# A nanobody against a helix of a Fibrobacter integrase-like protein

A glycine sits in a helix at the heart of this site, its lack of a side chain leaving the backbone open to approach. The target is an integrase-like protein from Fibrobacter, possibly a single domain of it, and the binder is a nanobody. All structures and binding effects described here come from computation rather than experiment.

Target sequence: MDVGPSAPPMMPMDAASPSENPPNATHRKYPYLLRGVKVTHVNQEWSTDITYIRLKHGFVYLTAIIDWYSRRILAWRLSNSLSSDFCVDVLLEAVGKYGWPEVFNTDQGSQYTSEKFTKCFEDEGCTAKLSMDGKGRSLDNVYIERFWRTLKYEDIYLKGYMDMKECFKGIKSFIDRYNDRRRHSSLENHTPSEVYFNHVVLKVAA

Starting nanobody: DVQLQASGGGSVQAGGSLRLSCVASQNISDFYQMGWYRQVPGSQRERVALIYLYGISYAGSVEGRFTISRDNAKNSIYLQMNNLKPEDSAVYYCRALTRNFYWGQGTQVTVSS

Computed backbone of the complex, before any changes:
Amino acid sequence: MDVGPSAPPMMPMDAASPSENPPNATHRKYPYLLRGVKVTHVNQEWSTDITYIRLKHGFVYLTAIIDWYSRRILAWRLSNSLSSDFCVDVLLEAVGKYGWPEVFNTDQGSQYTSEKFTKCFEDEGCTAKLSMDGKGRSLDNVYIERFWRTLKYEDIYLKGYMDMKECFKGIKSFIDRYNDRRRHSSLENHTPSEVYFNHVVLKVAA
Amino acid sequence: DVQLQASGGGSVQAGGSLRLSCVASQNISDFYQMGWYRQVPGSQRERVALIYLYGISYAGSVEGRFTISRDNAKNSIYLQMNNLKPEDSAVYYCRALTRNFYWGQGTQVTVSS
Repeated sequence: MDVGPSAPPMMPMDAASPSENPPNATHRKYPYLLRGVKVTHVNQEWSTDITYIRLKHGFVYLTAIIDWYSRRILAWRLSNSLSSDFCVDVLLEAVGKYGWPEVFNTDQGSQYTSEKFTKCFEDEGCTAKLSMDGKGRSLDNVYIERFWRTLKYEDIYLKGYMDMKECFKGIKSFIDRYNDRRRHSSLENHTPSEVYFNHVVLKVAA
Repeated sequence: DVQLQASGGGSVQAGGSLRLSCVASQNISDFYQMGWYRQVPGSQRERVALIYLYGISYAGSVEGRFTISRDNAKNSIYLQMNNLKPEDSAVYYCRALTRNFYWGQGTQVTVSS
């Protein structure tokens, strides 16, 4: 029950990129920009991902945007459909609250390669570079995958939410506590919100 | 749909000041972003100032001279423009970000030497 595979460990920042080549031009609309990059400050790197959540009465999709340095969940959405509107809405909420990151990273799922999504990064107000993972993603999603595991094992699997409305309230409560009250050893025992809002400077990044 | 009405443009001598206003047709308290752009004929529109929930961003050419502010009660944002230069002459547009991008009509600012 609780013995499912764990998320990959956090990998060294200077590790070589995964051995897979960048996707060819017909697959990948945007280059991969995170090879060899160290994460040293908030809003340097954001990533997004989609997971699904089993409910007693069906499934929902959850997407979120995470800031790598602080581990803070910046925005999230639930939906009963997998569409580019879903991903655009969460992106626009995050950038409307926090401004643009230096780099925004996604996989090459159809929701992220759609014209509707990619045009957000061509907007006159956008200062971010869009980066897309190659086939067989490896280490770049470890931050959000670790969050998915934490959410599922500590909340979703224990609560067994009935429907989307109940799930929304539960996830909102969990993410608020995760951001504002959960202390991480990798953040020198600070919360994601403390690190994100510049209450704390991590010595490893200096 | 969101409608934006920009006003407050006009002619001023270099070194002068103007204050632009943009009134939205809906409650702006939940808008993701609002801001000001400007355009000289024949050129691309350029960002002037954006206001987010947790911050403000200015173009380098106006930082220290322009100040953006928001008044949720009046559904408005403002751009206080001080120490104006002839190169600030442009049509200024208000913009809002909700689920979509919305543009207001422009208001002309003309700064003479």

Numbering runs sequentially along each chain, without an antibody numbering scheme. Every mutation is in the nanobody, and each mutant is compared with its parent, the best design so far.

## CDR2 and the end of the helix

Problem: Y52 in CDR2 rests on the target's G96 and G99. What does Y52->D do?

Solution: The mutant is predicted to bind far worse, with no reliable pose. Glycines offer a flat surface that probably suits a ring better than a short, charged side chain.

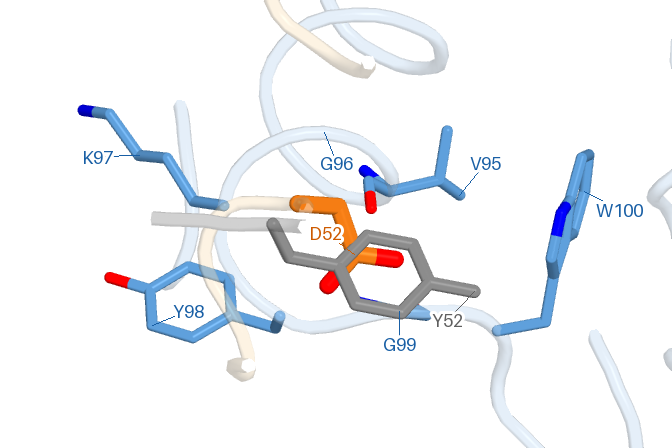
Y52->D near target G96 and G99, with the old side chain gray, the new one orange and target residues blue. In every panel, a dashed line is a polar contact in that particular model; only those that persist from model to model count as bonds in the text.

Problem: L53 in CDR2 lies against target K97 and shares a backbone hydrogen bond with G96. How does L53->E fare?

Solution: Predicted binding is essentially unchanged, and the parent stays. Glutamate keeps both contacts but forms no salt bridge with the lysine.

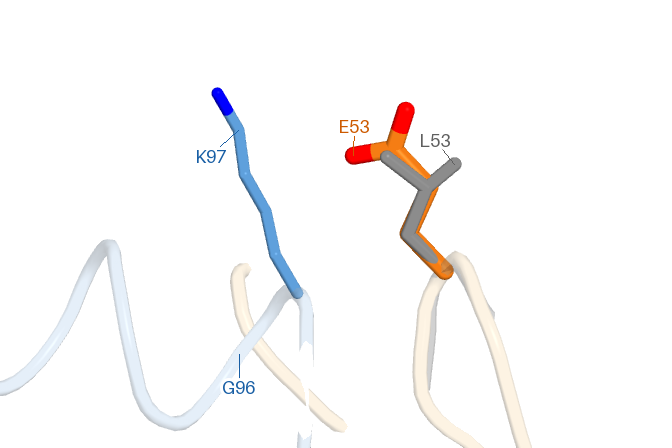
L53->E beside target G96 and K97.

Problem: What if L53->V, at that same spot, accompanies F101->M, which replaces a CDR3 ring touching target D123?

Solution: The pair is predicted to be neutral and is not kept. V53 adds a backbone hydrogen bond to target K97, while M101 only grazes D123 and framework W103 leaves target E124. Gains and losses may cancel.

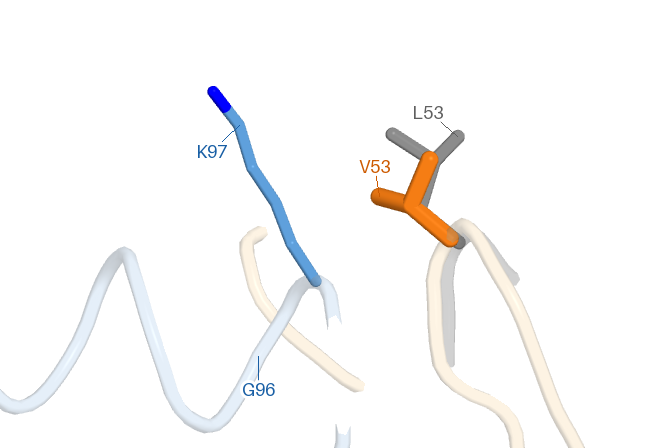
L53->V beside target G96 and K97.

Problem: Y32 in CDR1 hydrogen-bonds to target R77 and touches L92 and E93. Y54 in CDR2 meets target K97, Y98 and F197, with a backbone bond to K97. What follows from Y32->F with Y54->R?

Solution: Predicted binding is sharply reduced, and no convincing pose emerges. Phenylalanine lacks the hydroxyl to bond with R77, and arginine brings positive charge near K97. Either could be responsible.

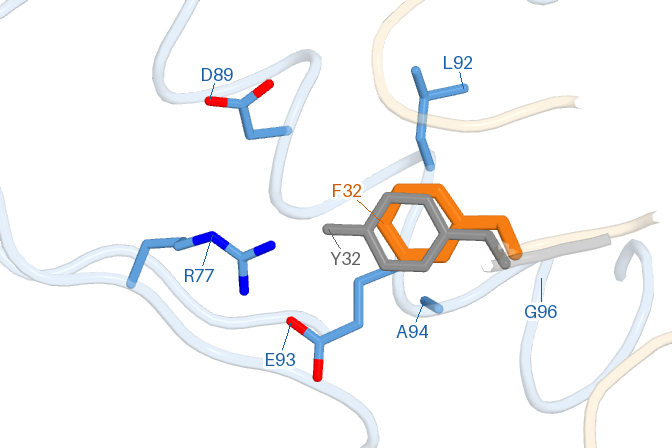
Y32->F near target R77, L92 and E93.

## CDR3 and its neighbors across the site

Problem: R95 in CDR3 forms a salt bridge with target D123, and L53 contacts target G96 and K97. What is the effect of L53->I with R95->Y?

Solution: This mutant is predicted to bind better and becomes the parent. I53 stays on K97, Y95 only brushes D123, and CDR2 loses its backbone bonds to the helix. Meanwhile the binder's Y32 and Q33 settle on G96, and Q33 hydrogen-bonds to the backbone of target V95. Closer seating of CDR1 may outweigh the lost salt bridge, though neither mutation can be credited alone.

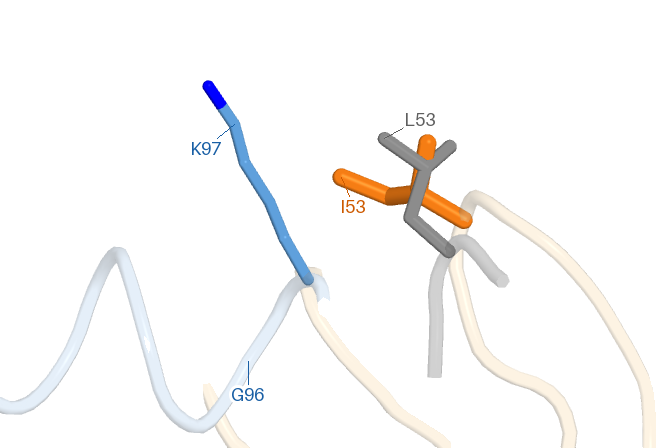
L53->I beside target G96 and K97.

Problem: Y32 now covers target L92, E93 and G96, while F101 nestles among target L92, W100, C120 and D123. What happens with Y32->L and F101->L?

Solution: The combination is computed to be highly unfavorable, leaving no dependable pose. Both positions stay hydrophobic, so shape may be the difficulty.

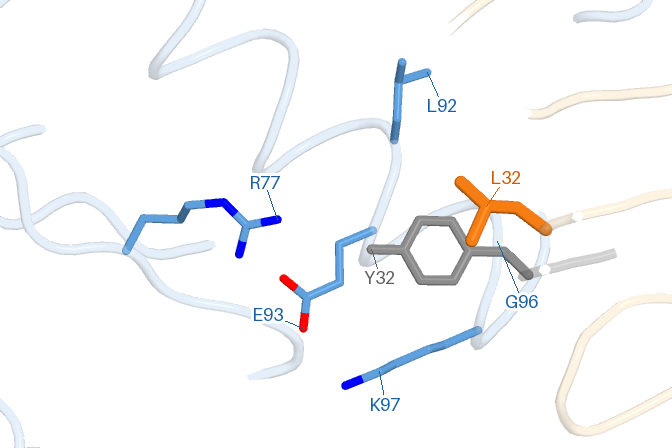
Y32->L near target L92, E93 and G96.

Problem: Y52 now touches target G99, and F101 occupies the patch around target W100. How do Y52->P and F101->W fare together?

Solution: They are predicted to be strongly deleterious, and the pose becomes uncertain. Proline could distort CDR2, or tryptophan could crowd the patch.

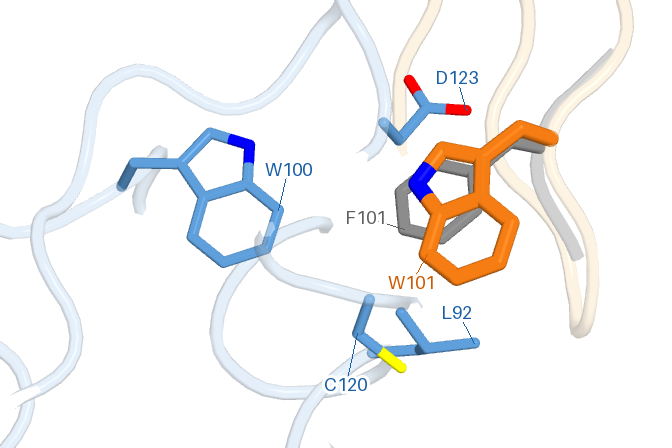
F101->W among target L92, W100, C120 and D123.

Problem: What does F101->L do alone, at the ring that contacts target L92, W100, C120 and D123?

Solution: Predicted binding is greatly reduced, with no trustworthy pose. Branched leucine apparently fits poorly where the flat ring sits. This mutation could by itself explain the result of its pairing with Y32->L.

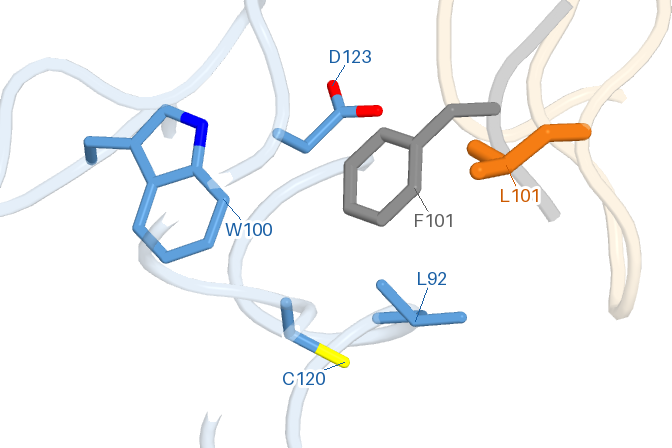
F101->L among target L92, W100, C120 and D123.

Problem: L97 in CDR3 lies on target L92, V95 and G96, and Y32 on target L92, E93 and G96. What comes of Y32->F with L97->T?

Solution: The mutant is predicted to bind much worse and finds no reliable pose. Threonine puts a hydroxyl against a nonpolar surface, but Y32->F, common to this and an earlier large loss, is also suspect.

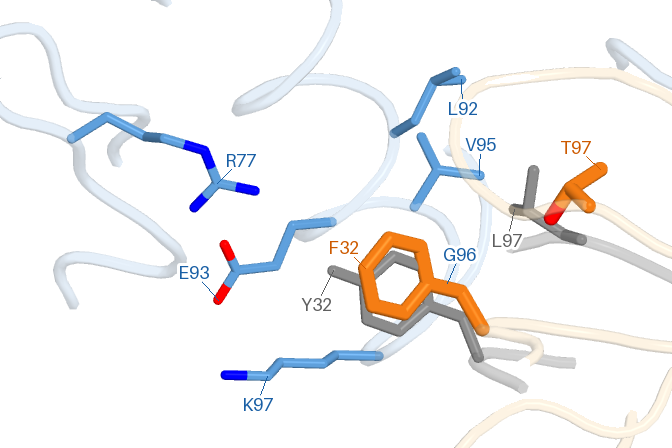
Y32->F and L97->T near target L92, E93, V95 and G96.

Problem: Y32 lies along the target helix, and F101 sits between target L92 and D123. What happens with Y32->P and F101->A?

Solution: Predicted binding is about the same, so the parent stays. P32 touches only target G96, and A101 hardly reaches D123. The binder's I53 and Y54 regain backbone bonds to target G96 and K97, which may compensate. Neither ring is therefore indispensable in every setting.

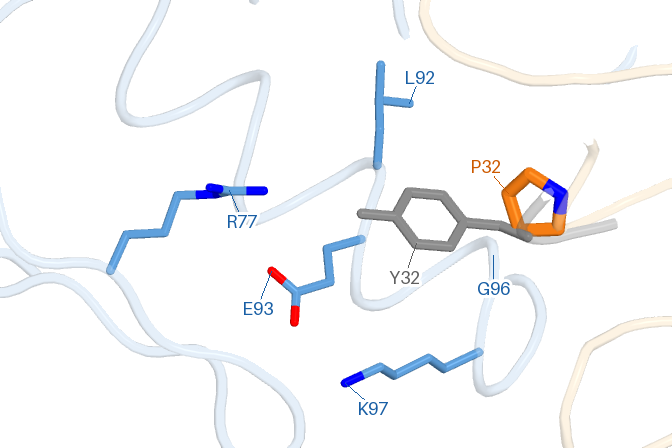
Y32->P near target L92, E93 and G96.

## The loops flanking the helix

Problem: Y54 leans on target K97, Y98 and F197. What does Y54->F do?

Solution: The mutation is computed to be unfavorable and is dropped. F54 keeps target K97 and Y98 and gains a backbone bond to K97, but loses F197, while the binder's L97 slips off target V95. A small shift in seating may be the cost.

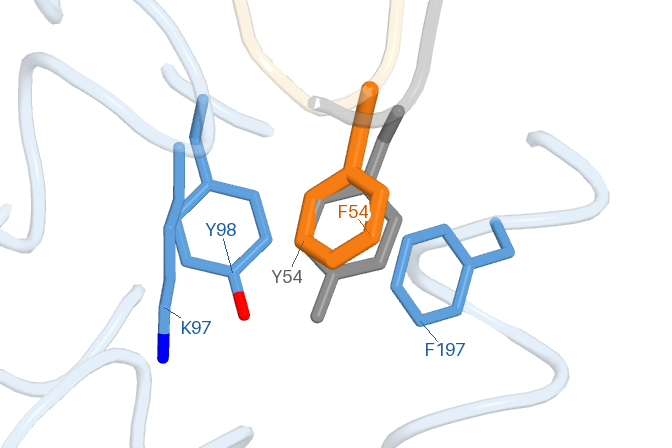
Y54->F beside target K97, Y98 and F197.

Problem: Q33 in CDR1 touches target G96 and hydrogen-bonds to the backbone of V95. How does Q33->R fare?

Solution: It is predicted to bind far worse, without a convincing pose. Arginine can also donate hydrogen bonds, but is probably too long for so close an approach.

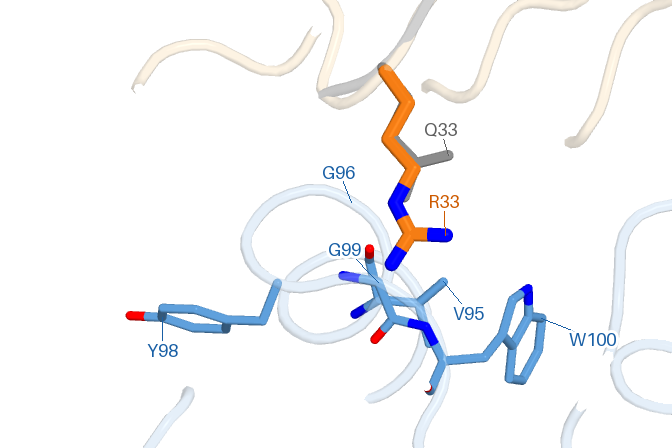
Q33->R near target V95 and G96.

Problem: L97 covers target L92, V95 and G96, and F101 adjoins target W100 and C120. What results from L97->E with F101->L?

Solution: The pair is predicted to be severely deleterious, and no pose is dependable. Burying glutamate would likely be costly, but F101->L alone already does comparable harm.

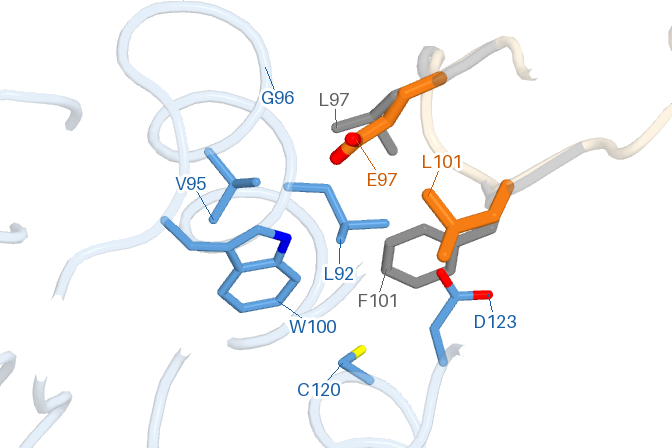
L97->E and F101->L near target L92, V95, G96 and W100.

Problem: Y54 contacts target K97, Y98 and F197, while L97 contacts target L92, V95 and G96. What about Y54->W with L97->R?

Solution: Predicted binding is heavily reduced, and the pose is unresolved. Both side chains grow, and arginine brings charge to a nonpolar surface, so either may fit badly.

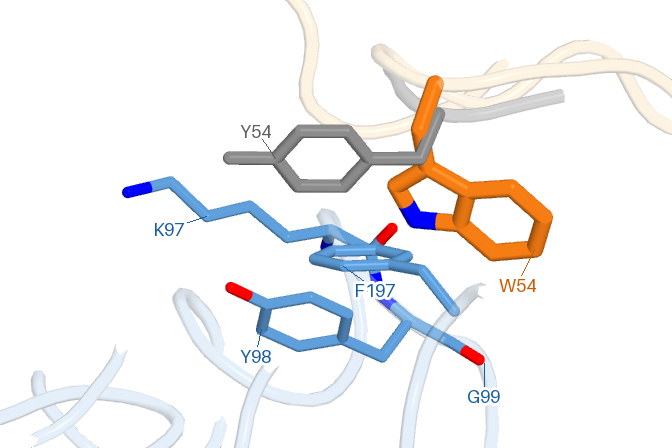
Y54->W near target K97, Y98 and F197.

## CDR3 around the target's L92

Problem: What does L97->V do at the position facing target L92, V95 and G96?

Solution: Predicted binding is greatly improved, and this mutant becomes the parent. V97 rests on G96, the binder's Y32 and Y52 reach target K97, and Q33 adds a hydrogen bond to the G96 backbone. A salt bridge from binder R99 to target D89 is lost. The shorter nonpolar side chain probably lets neighboring loops close in on the helix.

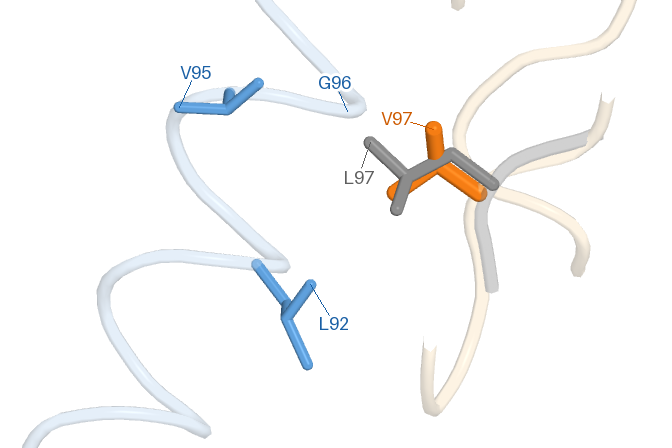
L97->V near target L92, V95 and G96.

Problem: T98 in CDR3 only skims target L92. What is the effect of T98->V?

Solution: The mutant is predicted to bind much worse, with no reliable pose. The contacts do not explain this, though an effect on loop shape is possible.

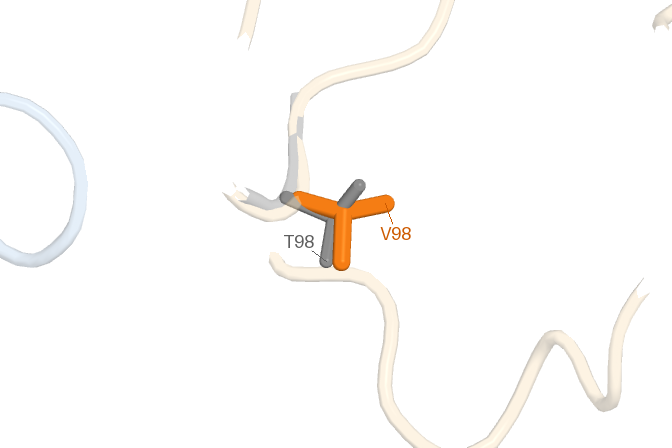
T98->V, with no target residue close enough to be drawn.

Problem: Y54 touches target K97, Y98 and F197, and T98 lightly meets target L92. How do Y54->N and T98->Y fare?

Solution: Together they are predicted to be beneficial, giving a new parent. N54 has no lasting target contact, the binder's new Y98 scarcely touches L92, and its Y95 loses a hydrogen bond to target D123. The contacts account for neither the gain nor which mutation supplies it.

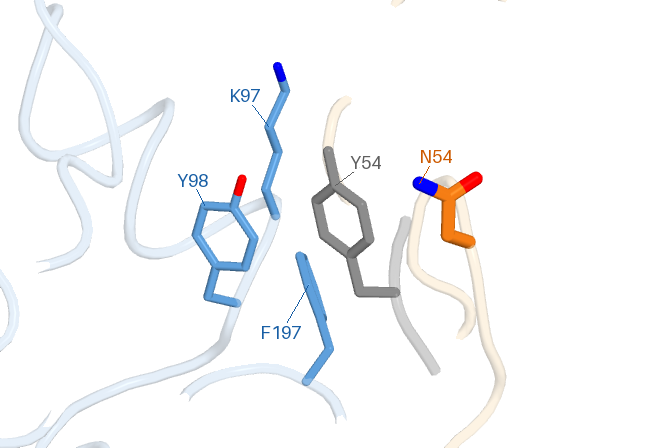
Y54->N near target K97, Y98 and F197.

Problem: N100 in CDR3 grazes target L92, and F101 contacts target L92, W100, C120 and D123. What follows from N100->Y with F101->L?

Solution: The pair is computed to be very unfavorable and is not kept. The binder's Y100 remains marginal, while L101 retains target L92, C120 and D123 but loses W100. Given its earlier effect alone, F101->L is the likelier cause.

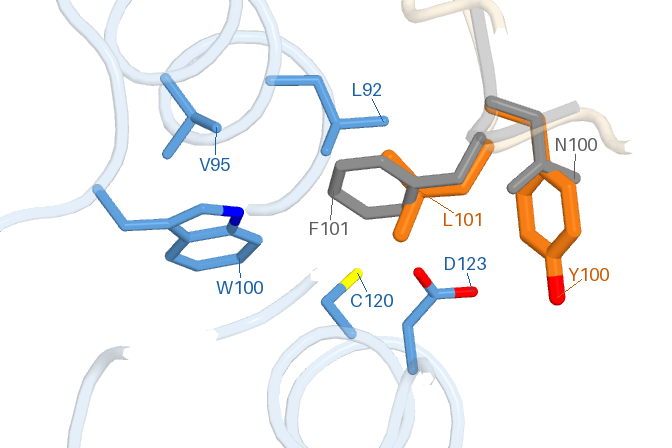
F101->L and N100->Y near target L92, W100, C120 and D123.

## The interface as a whole

The best design carries L53->I, Y54->N, R95->Y, L97->V and T98->Y. It is predicted to bind far better than the start, with a confidently modelled interface.

Final nanobody: DVQLQASGGGSVQAGGSLRLSCVASQNISDFYQMGWYRQVPGSQRERVALIYINGISYAGSVEGRFTISRDNAKNSIYLQMNNLKPEDSAVYYCYAVYRNFYWGQGTQVTVSS

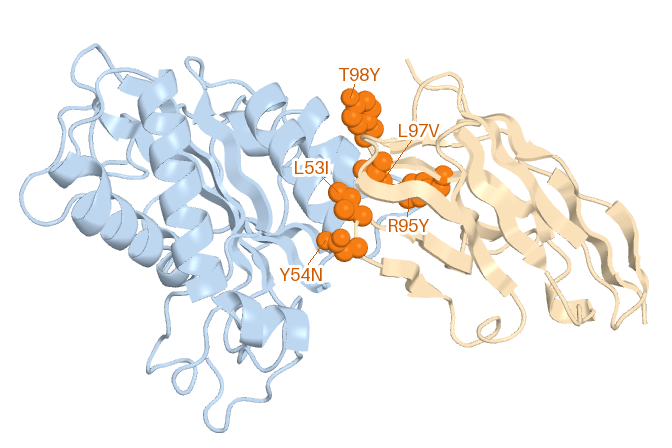
The final complex, with the target pale blue, the binder pale orange and side chains that differ from the start as orange spheres.

The predictions favor a close fit around target G96. A compact nonpolar valine at binder position 97 gives the clearest gain, and Q33 supplies hydrogen bonds to the helix backbone. The binder's Y32 spans the helix and bonds to target R77, while Y52 covers target G99.

Beside the helix, the predictions favor binder F101 against target L92, W100, C120 and D123, although alanine is tolerated together with P32. Framework Y37, R45 and W103 hold the target's D123 to G125 loop, with R45 forming a salt bridge to E124. Binder position 53 accepts varied side chains, and neither a ring at 54 nor a salt bridge from 95 is required.

The changes to avoid in the binder, by these predictions, are aspartate at 52, arginine at 33, phenylalanine at 54, valine at 98 and leucine at 101. Polar or charged residues at 97 also look risky, though they appear only alongside other mutations.